The target was the phosphotransferase system (PTS) lactose/cellobiose-specific IIA subunit from Bacillales.

Target sequence: MPFFFPQVGEKEWVQLKAISNYTYLVTRTARQIREKKRRGDGMEYVEKIMTLIANSGEARSKAMEAIQVAKTNDFIAAKKMLQEASDVLRMAHKIQTGLIQEEAGGSKQEITILMIHAQDHLMNAMTVKDLAAEFIELYEVNKK

Starting binder sequence: SAVQDDLAEQLAKDYLAGYKRLNPGISPEEAKRVYEEQAEAFKSAFKNEDFEALVALIFNMPP

Backbone model:
């Protein structure tokens, strides 16, 4: 089923401007990846970034599901799922640390917007995991 | 490669999870189609070393 956009006017102008800025960011970021001279392999860099994002998303999903499991009073399963989320986050953090050390190894560090975006996913997943731990404890304390 | 295919599928699952958060009423059929479209997009971009496509796909991932 087709999507209908807002009426032509101020909203459409804002959408067109956003698309132009988006294309610029994508093109600049792709150029930066191609210019990763330290390894000579921009694809390996992108794969590490995407693995960082994917592991962060998996951990976030597991943490949220752990809260749902705790609602059913299965605290053993909920805590196991939360531990799994923590293990995935530890692996993701290790990738992030490696990427930072590689980018800092030259005389001039160049951070991509892609790396910044990946770090946002990681930090959000860590926060969700920490809050999920508190929710599981809250449900457990309130159980009769 | 098999590693890239597994990564593409994992990213598509993450995309779908975020998509469902923004669109909670979607049908299972639409969810399957969204997943398959994203997985294929990532696989194609990896295979072609299409950095513009890879960057765009990452930027379009729902929170």
């Amino acid at each position: 089923m087709p999507f209908f956009f807002p009426q032509v006017g101020e909203k459409e102008w804002v959408q067109l401007k956003a698309i132009s800025n988006y294309t610029y960011l994508v093109t600049r970021t792709a150029r930066q990846i191609r210019e990763k001279k330290r390894r000579g392999d921009g694809m390996e860099y992108v794969e590490k970034i995407m693995t960082l994002i994917a592991n962060s998303g998996e951990a976030r999903s597991k943490a949220m599901e752990a809260i749902q499991v705790a609602k059913t009073n299965d605290f053993i399963a909920a805590k196991k799922m939360l531990q799994e989320a923590s293990d995935v986050l530890r692996m993701a953090h290790k990738i992030q640390t490696g990427l930072i050390q590689e980018e800092a190894g030259g005389s001039k560090q160049e951070i991509t917007i892609l790396m910044i975006h990946a770090q946002d996913h990681l930090m959000n997943a860590m926060t969700v995991k920490d809050l999920a731990a508190e929710f599981i404890e809250l449900y457990e304390v309130n159980k009769k | 490669s098999a590693v890239q295919d597994d990564l593409a599928e994992q990213l598509a699952k993450d995309y779908l999870a975020g998509y469902k958060r923004l669109n909670p009423g979607i049908s299972p059929e639409e969810a399957k189609r969204v997943y398959e479209e994203q997985a294929e997009a990532f696989k194609s971009a990896f295979k072609n070393e299409d950095f513009e496509a890879l960057v765009a796909l990452i930027f379009n991932m729902p929170p």

All structures and binding effects here were computed rather than measured, and they may be mistaken.

## Variant 1: p.Glu52Arg

For binding to the target, p.Glu52Arg was predicted to be very harmful. In the starting design, our first template, Glu52 on binder helix 3 lay against the target's Val26 and Ala30 and formed a salt bridge with its Arg34. The variant could not be reliably placed on the target, perhaps because reversing the charge turned that attraction into repulsion.

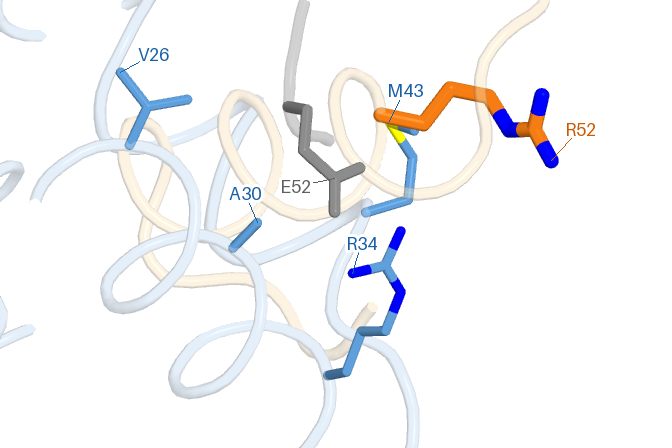
The p.Glu52Arg variant laid onto the template's pose, with the old side chain gray, the new one orange, and target Val26, Ala30, Arg34 and Met43 blue. In every panel, a dashed line is a polar contact in that particular model; the text follows the consensus of the predictions, so the two can differ.

## Variant 2: p.Leu7Trp

On introducing p.Leu7Trp, we saw looser predicted binding. Leu7, on binder helix 1, had nestled against the target's Glu47, Met50 and Thr51, whereas tryptophan kept only Met50. Hydrogen bonds from binder Gln4 to target Glu47 and binder Asn60 to target Tyr22 also disappeared, suggesting that a poor local fit disturbed the wider interface.

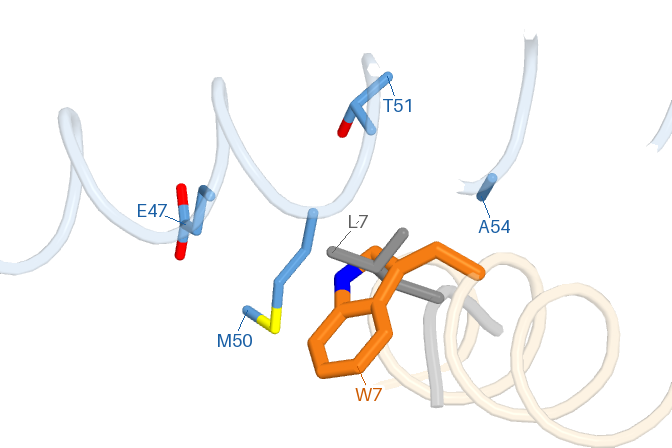
The p.Leu7Trp substitution beside target Glu47, Met50, Thr51 and Ala54.

## Variant 3: p.Leu54Met

Under p.Leu54Met, the computed affinity hardly moved, and the template was unchanged. Leu54, on binder helix 3, had touched the target's Met50. The flexible methionine also reached target Met43 and Val46, while binder Glu49 lost contact with Met43. One greasy side chain apparently served as well as another.

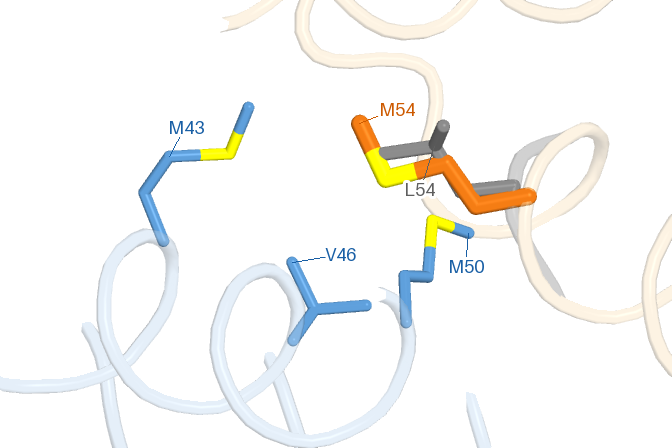
The p.Leu54Met substitution with target Met43, Val46 and Met50.

## Variant 4: p.Phe59Tyr

I read p.Phe59Tyr as a non-event for predicted binding, and it was not carried forward. Phe59, on binder helix 3, had rested on the target's Tyr22, Leu25, Val26, Ile113 and Leu114. Tyrosine kept Tyr22 and Ile113 and traded the rest for His117, so the site seemed to accommodate a hydroxyl on the aromatic ring.

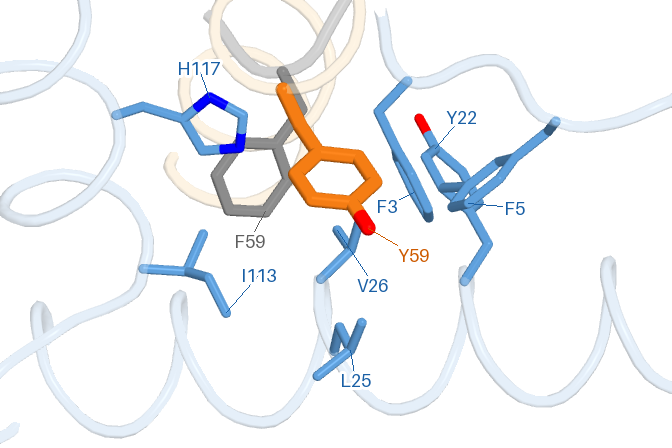
The p.Phe59Tyr substitution among target residues including Tyr22, Leu25, Val26, Ile113 and His117.

## Variant 5: p.Gln10Arg

Next came p.Gln10Arg, which enhanced predicted binding. Gln10, on binder helix 1, had simply leaned on the target's Ala54. Arginine preserved that contact and added a hydrogen bond to target Asn55 and a salt bridge to target Glu58. Its long stem and positive tip probably suited a spot where a small nonpolar residue adjoined polar and acidic ones. This variant became the template.

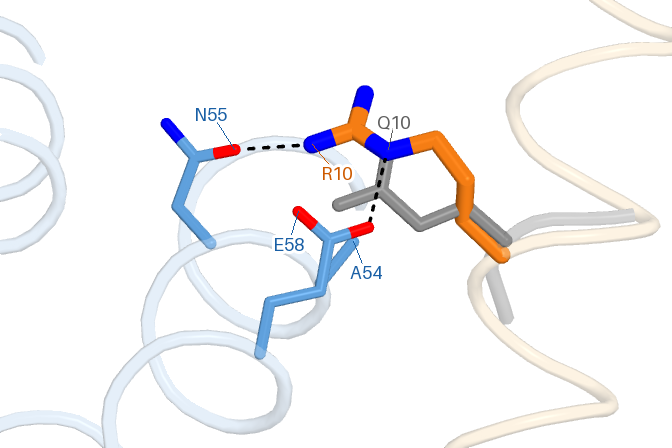
The p.Gln10Arg substitution with target Ala54, Asn55 and Glu58.

## Variant 6: p.Asn60Glu

For binding to the target, p.Asn60Glu was predicted to be inconsequential. Asn60, on binder helix 3, had hydrogen-bonded to the target's Tyr22, and glutamate did the same. Either can accept a hydrogen bond from a tyrosine hydroxyl, and the added charge brought no evident advantage. The template kept asparagine.

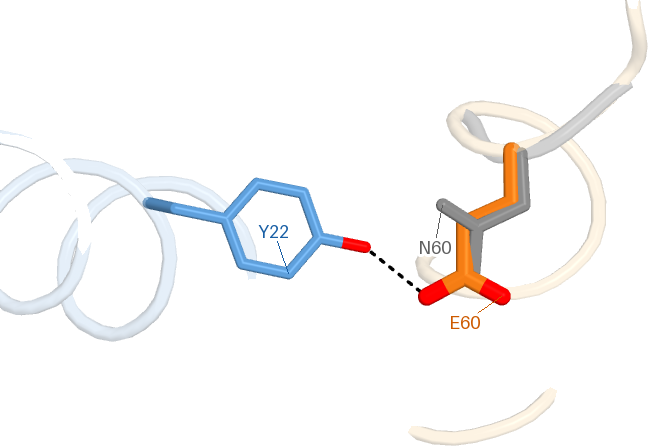
The p.Asn60Glu substitution next to target Tyr22.

## Variant 7: p.Met61Asn

With p.Met61Asn introduced, we saw much tighter predicted binding. Met61, in the binder's C-terminal loop, had lain on the target's Ile53. Asparagine instead sat against target His121, with backbone hydrogen bonds linking it to both His117 and His121.

Binder Pro63 also settled onto target His117 and Asp120, and binder Ile58 reached target Ile49, although binder Leu11 and Leu54 lost their respective contacts with target Ala54 and Met50. Because the new bonds involved backbone, asparagine may have helped by letting the tail adopt a better shape. This variant, which retained Arg10, became the template.

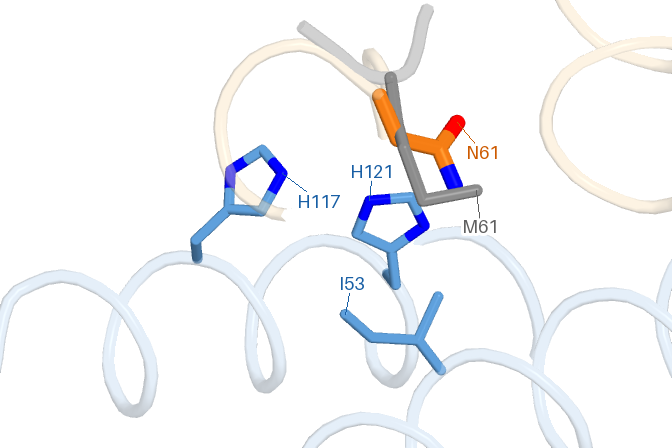
The p.Met61Asn substitution with target Ile53, His117 and His121.

## Variant 8: p.Leu11Lys

Under p.Leu11Lys, the computed affinity fell. Lysine touched the target's Met50 and Ile53 just as Leu11 on binder helix 1 had, but it brought a charge to a hydrophobic patch, which was probably costly. Farther away, binder Asn61 lost its backbone hydrogen bonds to target His117 and His121.

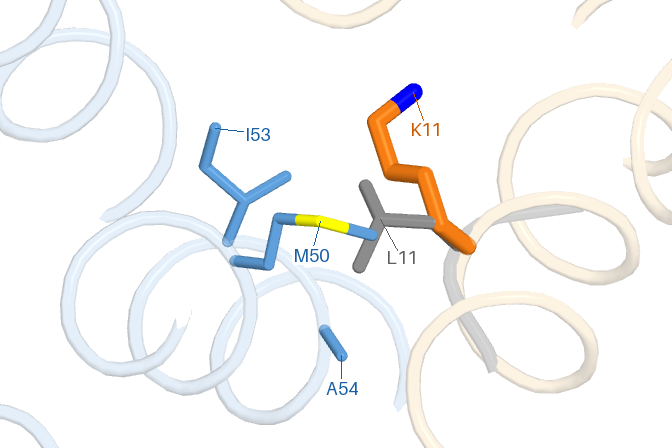
The p.Leu11Lys substitution near target Met50, Ile53 and Ala54.

## Variant 9: p.Leu7Ile

To my eye, p.Leu7Ile was a large loss for predicted binding. Isoleucine kept leucine's contacts with the target's Glu47 and Met50 but missed Thr51. Packing shifted elsewhere too, with binder Phe42 leaving target Met50 and binder Leu54 leaving target Met43 and Val46. The side chains are isomers, so shape was the likely issue: isoleucine branches closer to the backbone.

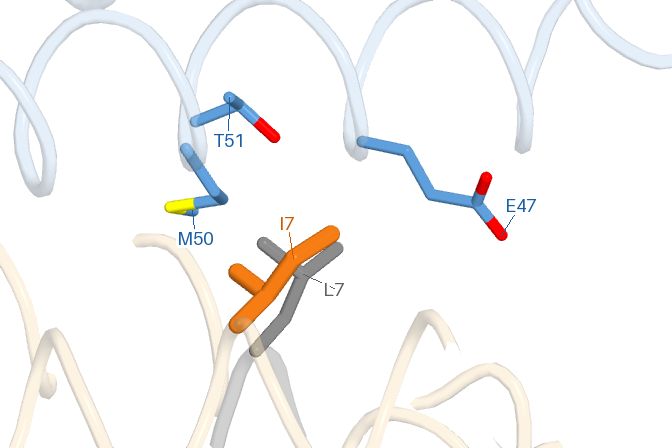
The p.Leu7Ile substitution against target Glu47, Met50 and Thr51.

## Variant 10: p.Glu52Tyr

When p.Glu52Tyr was examined, predicted binding was greatly diminished. Tyrosine lay on the target's Val26 and Thr27, giving up glutamate's contact with Ala30 and its salt bridge to Arg34. With both a neutral and a positive replacement faring badly, the negative charge at binder position 52 looked important.

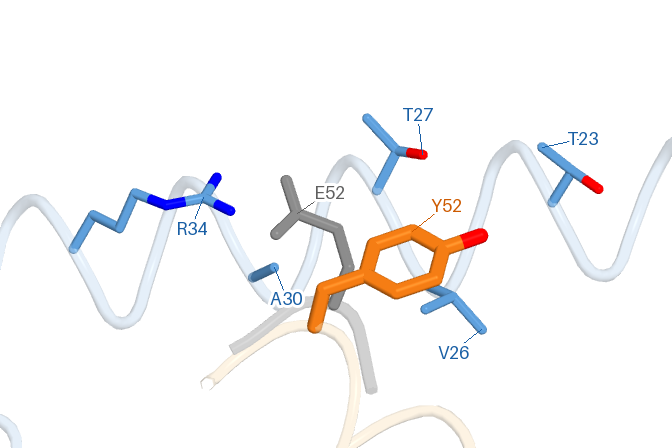
The p.Glu52Tyr substitution with target Thr23, Val26, Thr27, Ala30 and Arg34.

## Variant 11: p.Ala56Ser

For binding to the target, p.Ala56Ser was predicted to be harmful. Ala56, on binder helix 3, had only grazed the target's Tyr22, and serine grazed Tyr22 and Val26. Such faint contacts did not explain the result, though serine's weaker preference for helices may have contributed.

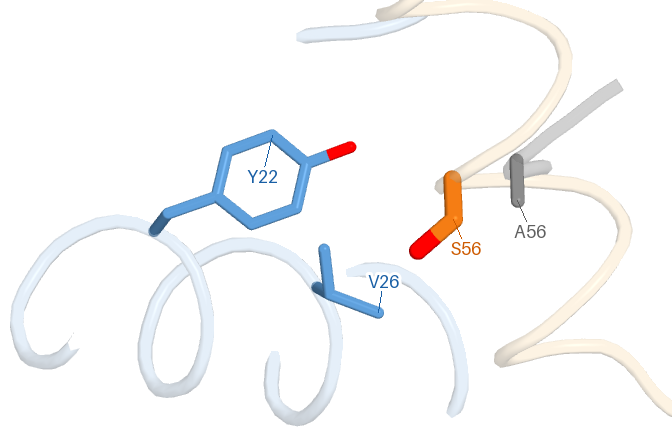
The p.Ala56Ser substitution near target Tyr22 and Val26.

## Variant 12: p.Ile58Phe

Introducing p.Ile58Phe gave much looser predicted binding. Ile58, on binder helix 3, had fitted against the target's Ile49, Met50 and Leu114. Phenylalanine exchanged Ile49 for Ile53 and kept the backbone hydrogen bond to target His117. Meanwhile, binder Phe59 lost its packing with target His117, and binder Asn61 with target His121. The rigid ring may have been too bulky to sit here without shifting its neighbors.

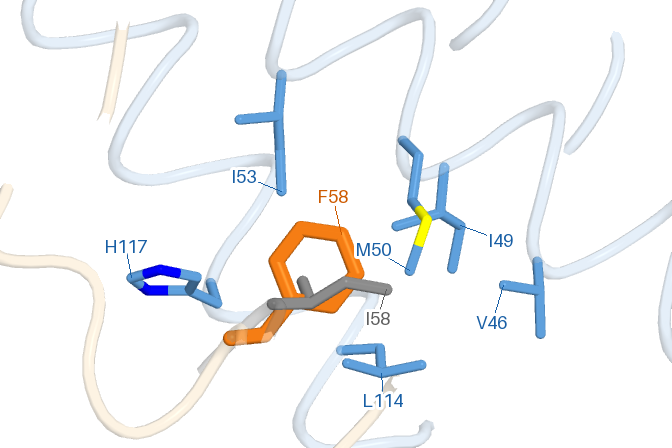
The p.Ile58Phe substitution among target Val46, Ile49, Met50, Ile53, Leu114 and His117.

## Variant 13: p.Phe42Leu

Under p.Phe42Leu, the computed affinity stayed about level, and the template was retained. Phe42, on binder helix 2, had pressed on the target's Met50, which the smaller leucine only brushed. That particular contact therefore seemed to contribute little.

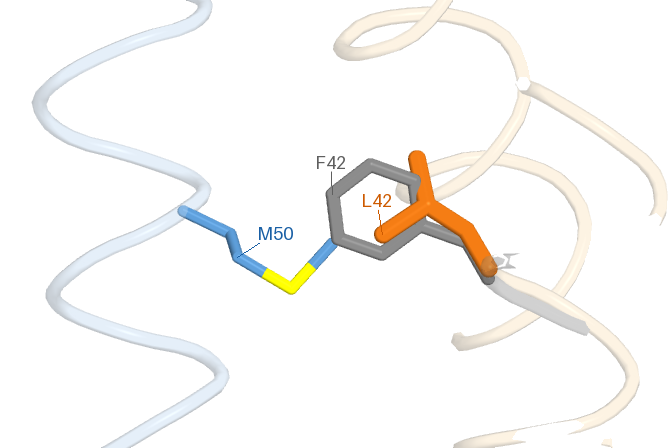
The p.Phe42Leu substitution beside target Met50.

## Variant 14: p.Gln4Glu

As I saw it, p.Gln4Glu was a major loss for predicted binding. Gln4, on binder helix 1, had hydrogen-bonded to the target's Glu47. Glutamate lost that bond and merely skimmed target Met43, while binder Leu7 also parted from Glu47. An amide can donate a hydrogen bond to a carboxylate, whereas a second carboxylate would be expected to repel it.

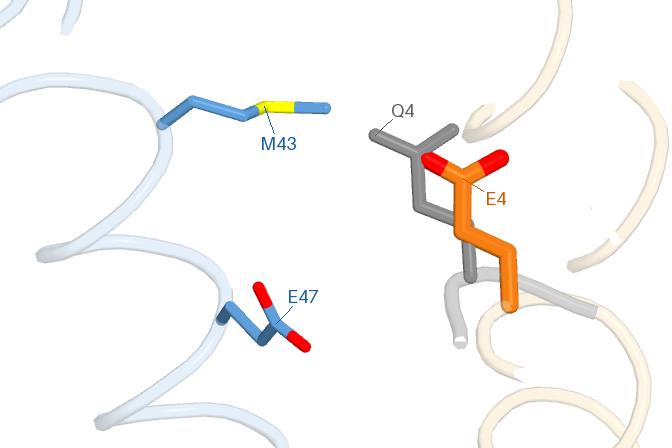
The p.Gln4Glu substitution with target Met43 and Glu47.

## Variant 15: p.Leu7Phe

We then examined p.Leu7Phe, which sharply diminished predicted binding. Like leucine, phenylalanine touched the target's Glu47, Met50 and Thr51. However, binder Gln4 lost its hydrogen bond to Glu47, and binder Phe42 and Leu54 lost packing on target Met50 and Met43, respectively. Taken with tryptophan and isoleucine, this suggested that the site needed leucine's shape as well as its hydrophobicity.

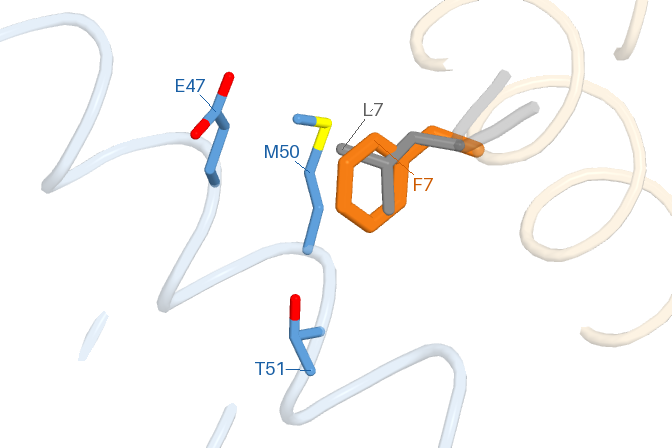
The p.Leu7Phe substitution against target Glu47, Met50 and Thr51.

## Variant 16: p.Ala56Lys

For binding to the target, p.Ala56Lys was computed to be harmful. Lysine lay against the target's Val26, where alanine had only a glancing contact with Tyr22, so the contacts offered no clear reason for the decline. Serine and lysine are both larger and more polar than alanine, and either property may have been unwelcome.

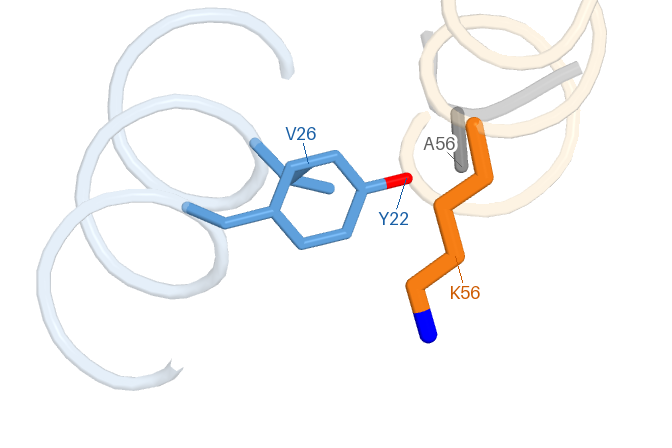
The p.Ala56Lys substitution near target Tyr22 and Val26.

## Variant 17: p.Pro63Gln

Once p.Pro63Gln was introduced, we saw looser predicted binding. Pro63, the binder's last residue, had rested on the target's His117, Asp120 and His121. Glutamine gave these up for a hydrogen bond to target Arg60. That bond apparently did not make up for losing a compact ring that could both pack and stiffen the tail.

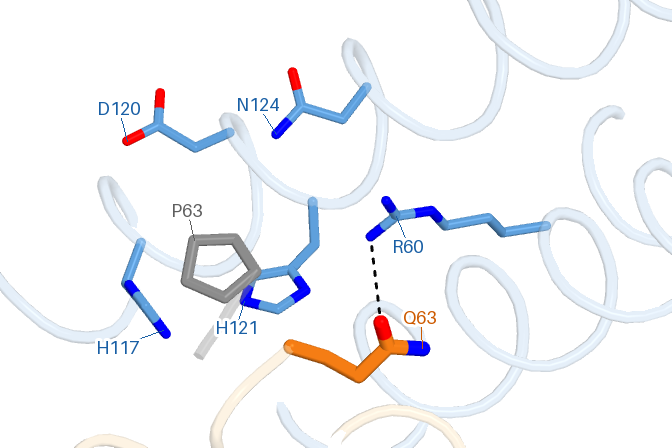
The p.Pro63Gln substitution with target Arg60, His117, Asp120, His121 and Asn124.

## Variant 18: p.Leu54His

Under p.Leu54His, the computed affinity dropped steeply. In the template, binder Leu54 had sat against the target's Met43 and Val46, but with histidine no dependable binding arrangement emerged. Since methionine had been tolerated earlier, a stiff, polar ring was probably a poor match for this greasy surface.

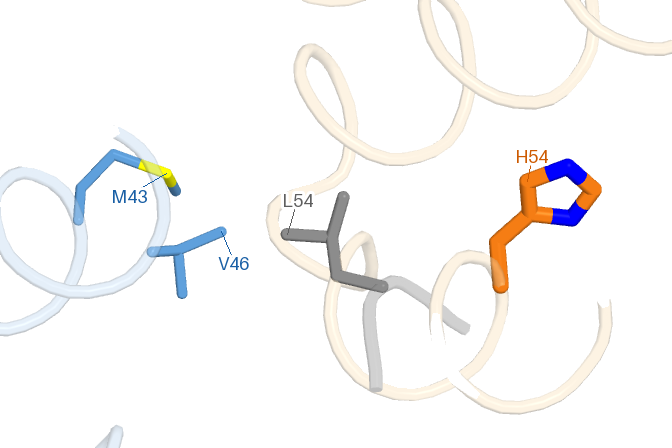
The p.Leu54His variant laid onto the template's pose, with target Met43 and Val46.

## What the predictions favored

The best design was variant 7, carrying p.Gln10Arg and p.Met61Asn. Its predicted binding was far better than that of the starting design, and its interface was modelled with confidence.

Final binder sequence: SAVQDDLAERLAKDYLAGYKRLNPGISPEEAKRVYEEQAEAFKSAFKNEDFEALVALIFNNPP

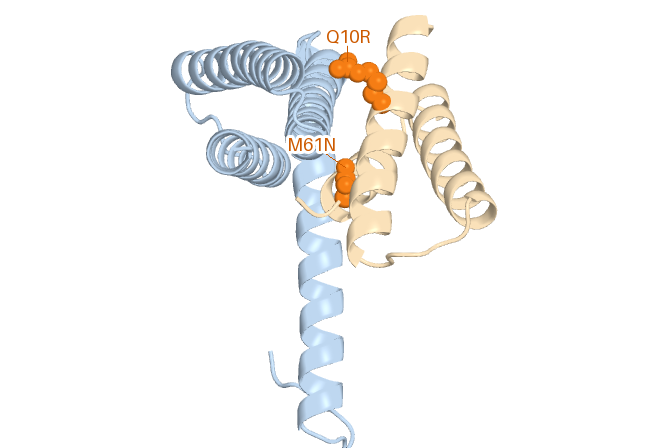
The whole final complex, with the target pale blue, the binder pale orange, and the side chains that differ from the start as orange spheres.

The predictions favored closely fitted nonpolar side chains over the target's hydrophobic surface around Met43, Val46, Met50 and Ile53. On the binder, that meant leucine at positions 7 and 11, leucine or methionine at 54, and isoleucine at 58. Binder position 59 accepted phenylalanine or tyrosine beside target Tyr22, position 42 tolerated leucine, and position 56 did best as alanine. Binder Phe46, Phe51 and Val55 also packed against the target but were never varied.

Around that core, the predictions favored complementary polar groups: binder Gln4 for target Glu47, binder Arg10 for target Asn55 and Glu58, binder Glu52 for target Arg34, and asparagine or glutamate at binder position 60 for target Tyr22. In the tail, they favored Asn61 and Pro63 against the target's His117 and His121.

They disfavored like charges facing target Arg34 or Glu47, loss of the acid at binder position 52, and polar side chains at binder positions 11, 54 and 56. They also argued against aromatic rings at binder positions 7 and 58, and even the seemingly modest exchange of leucine for isoleucine at position 7.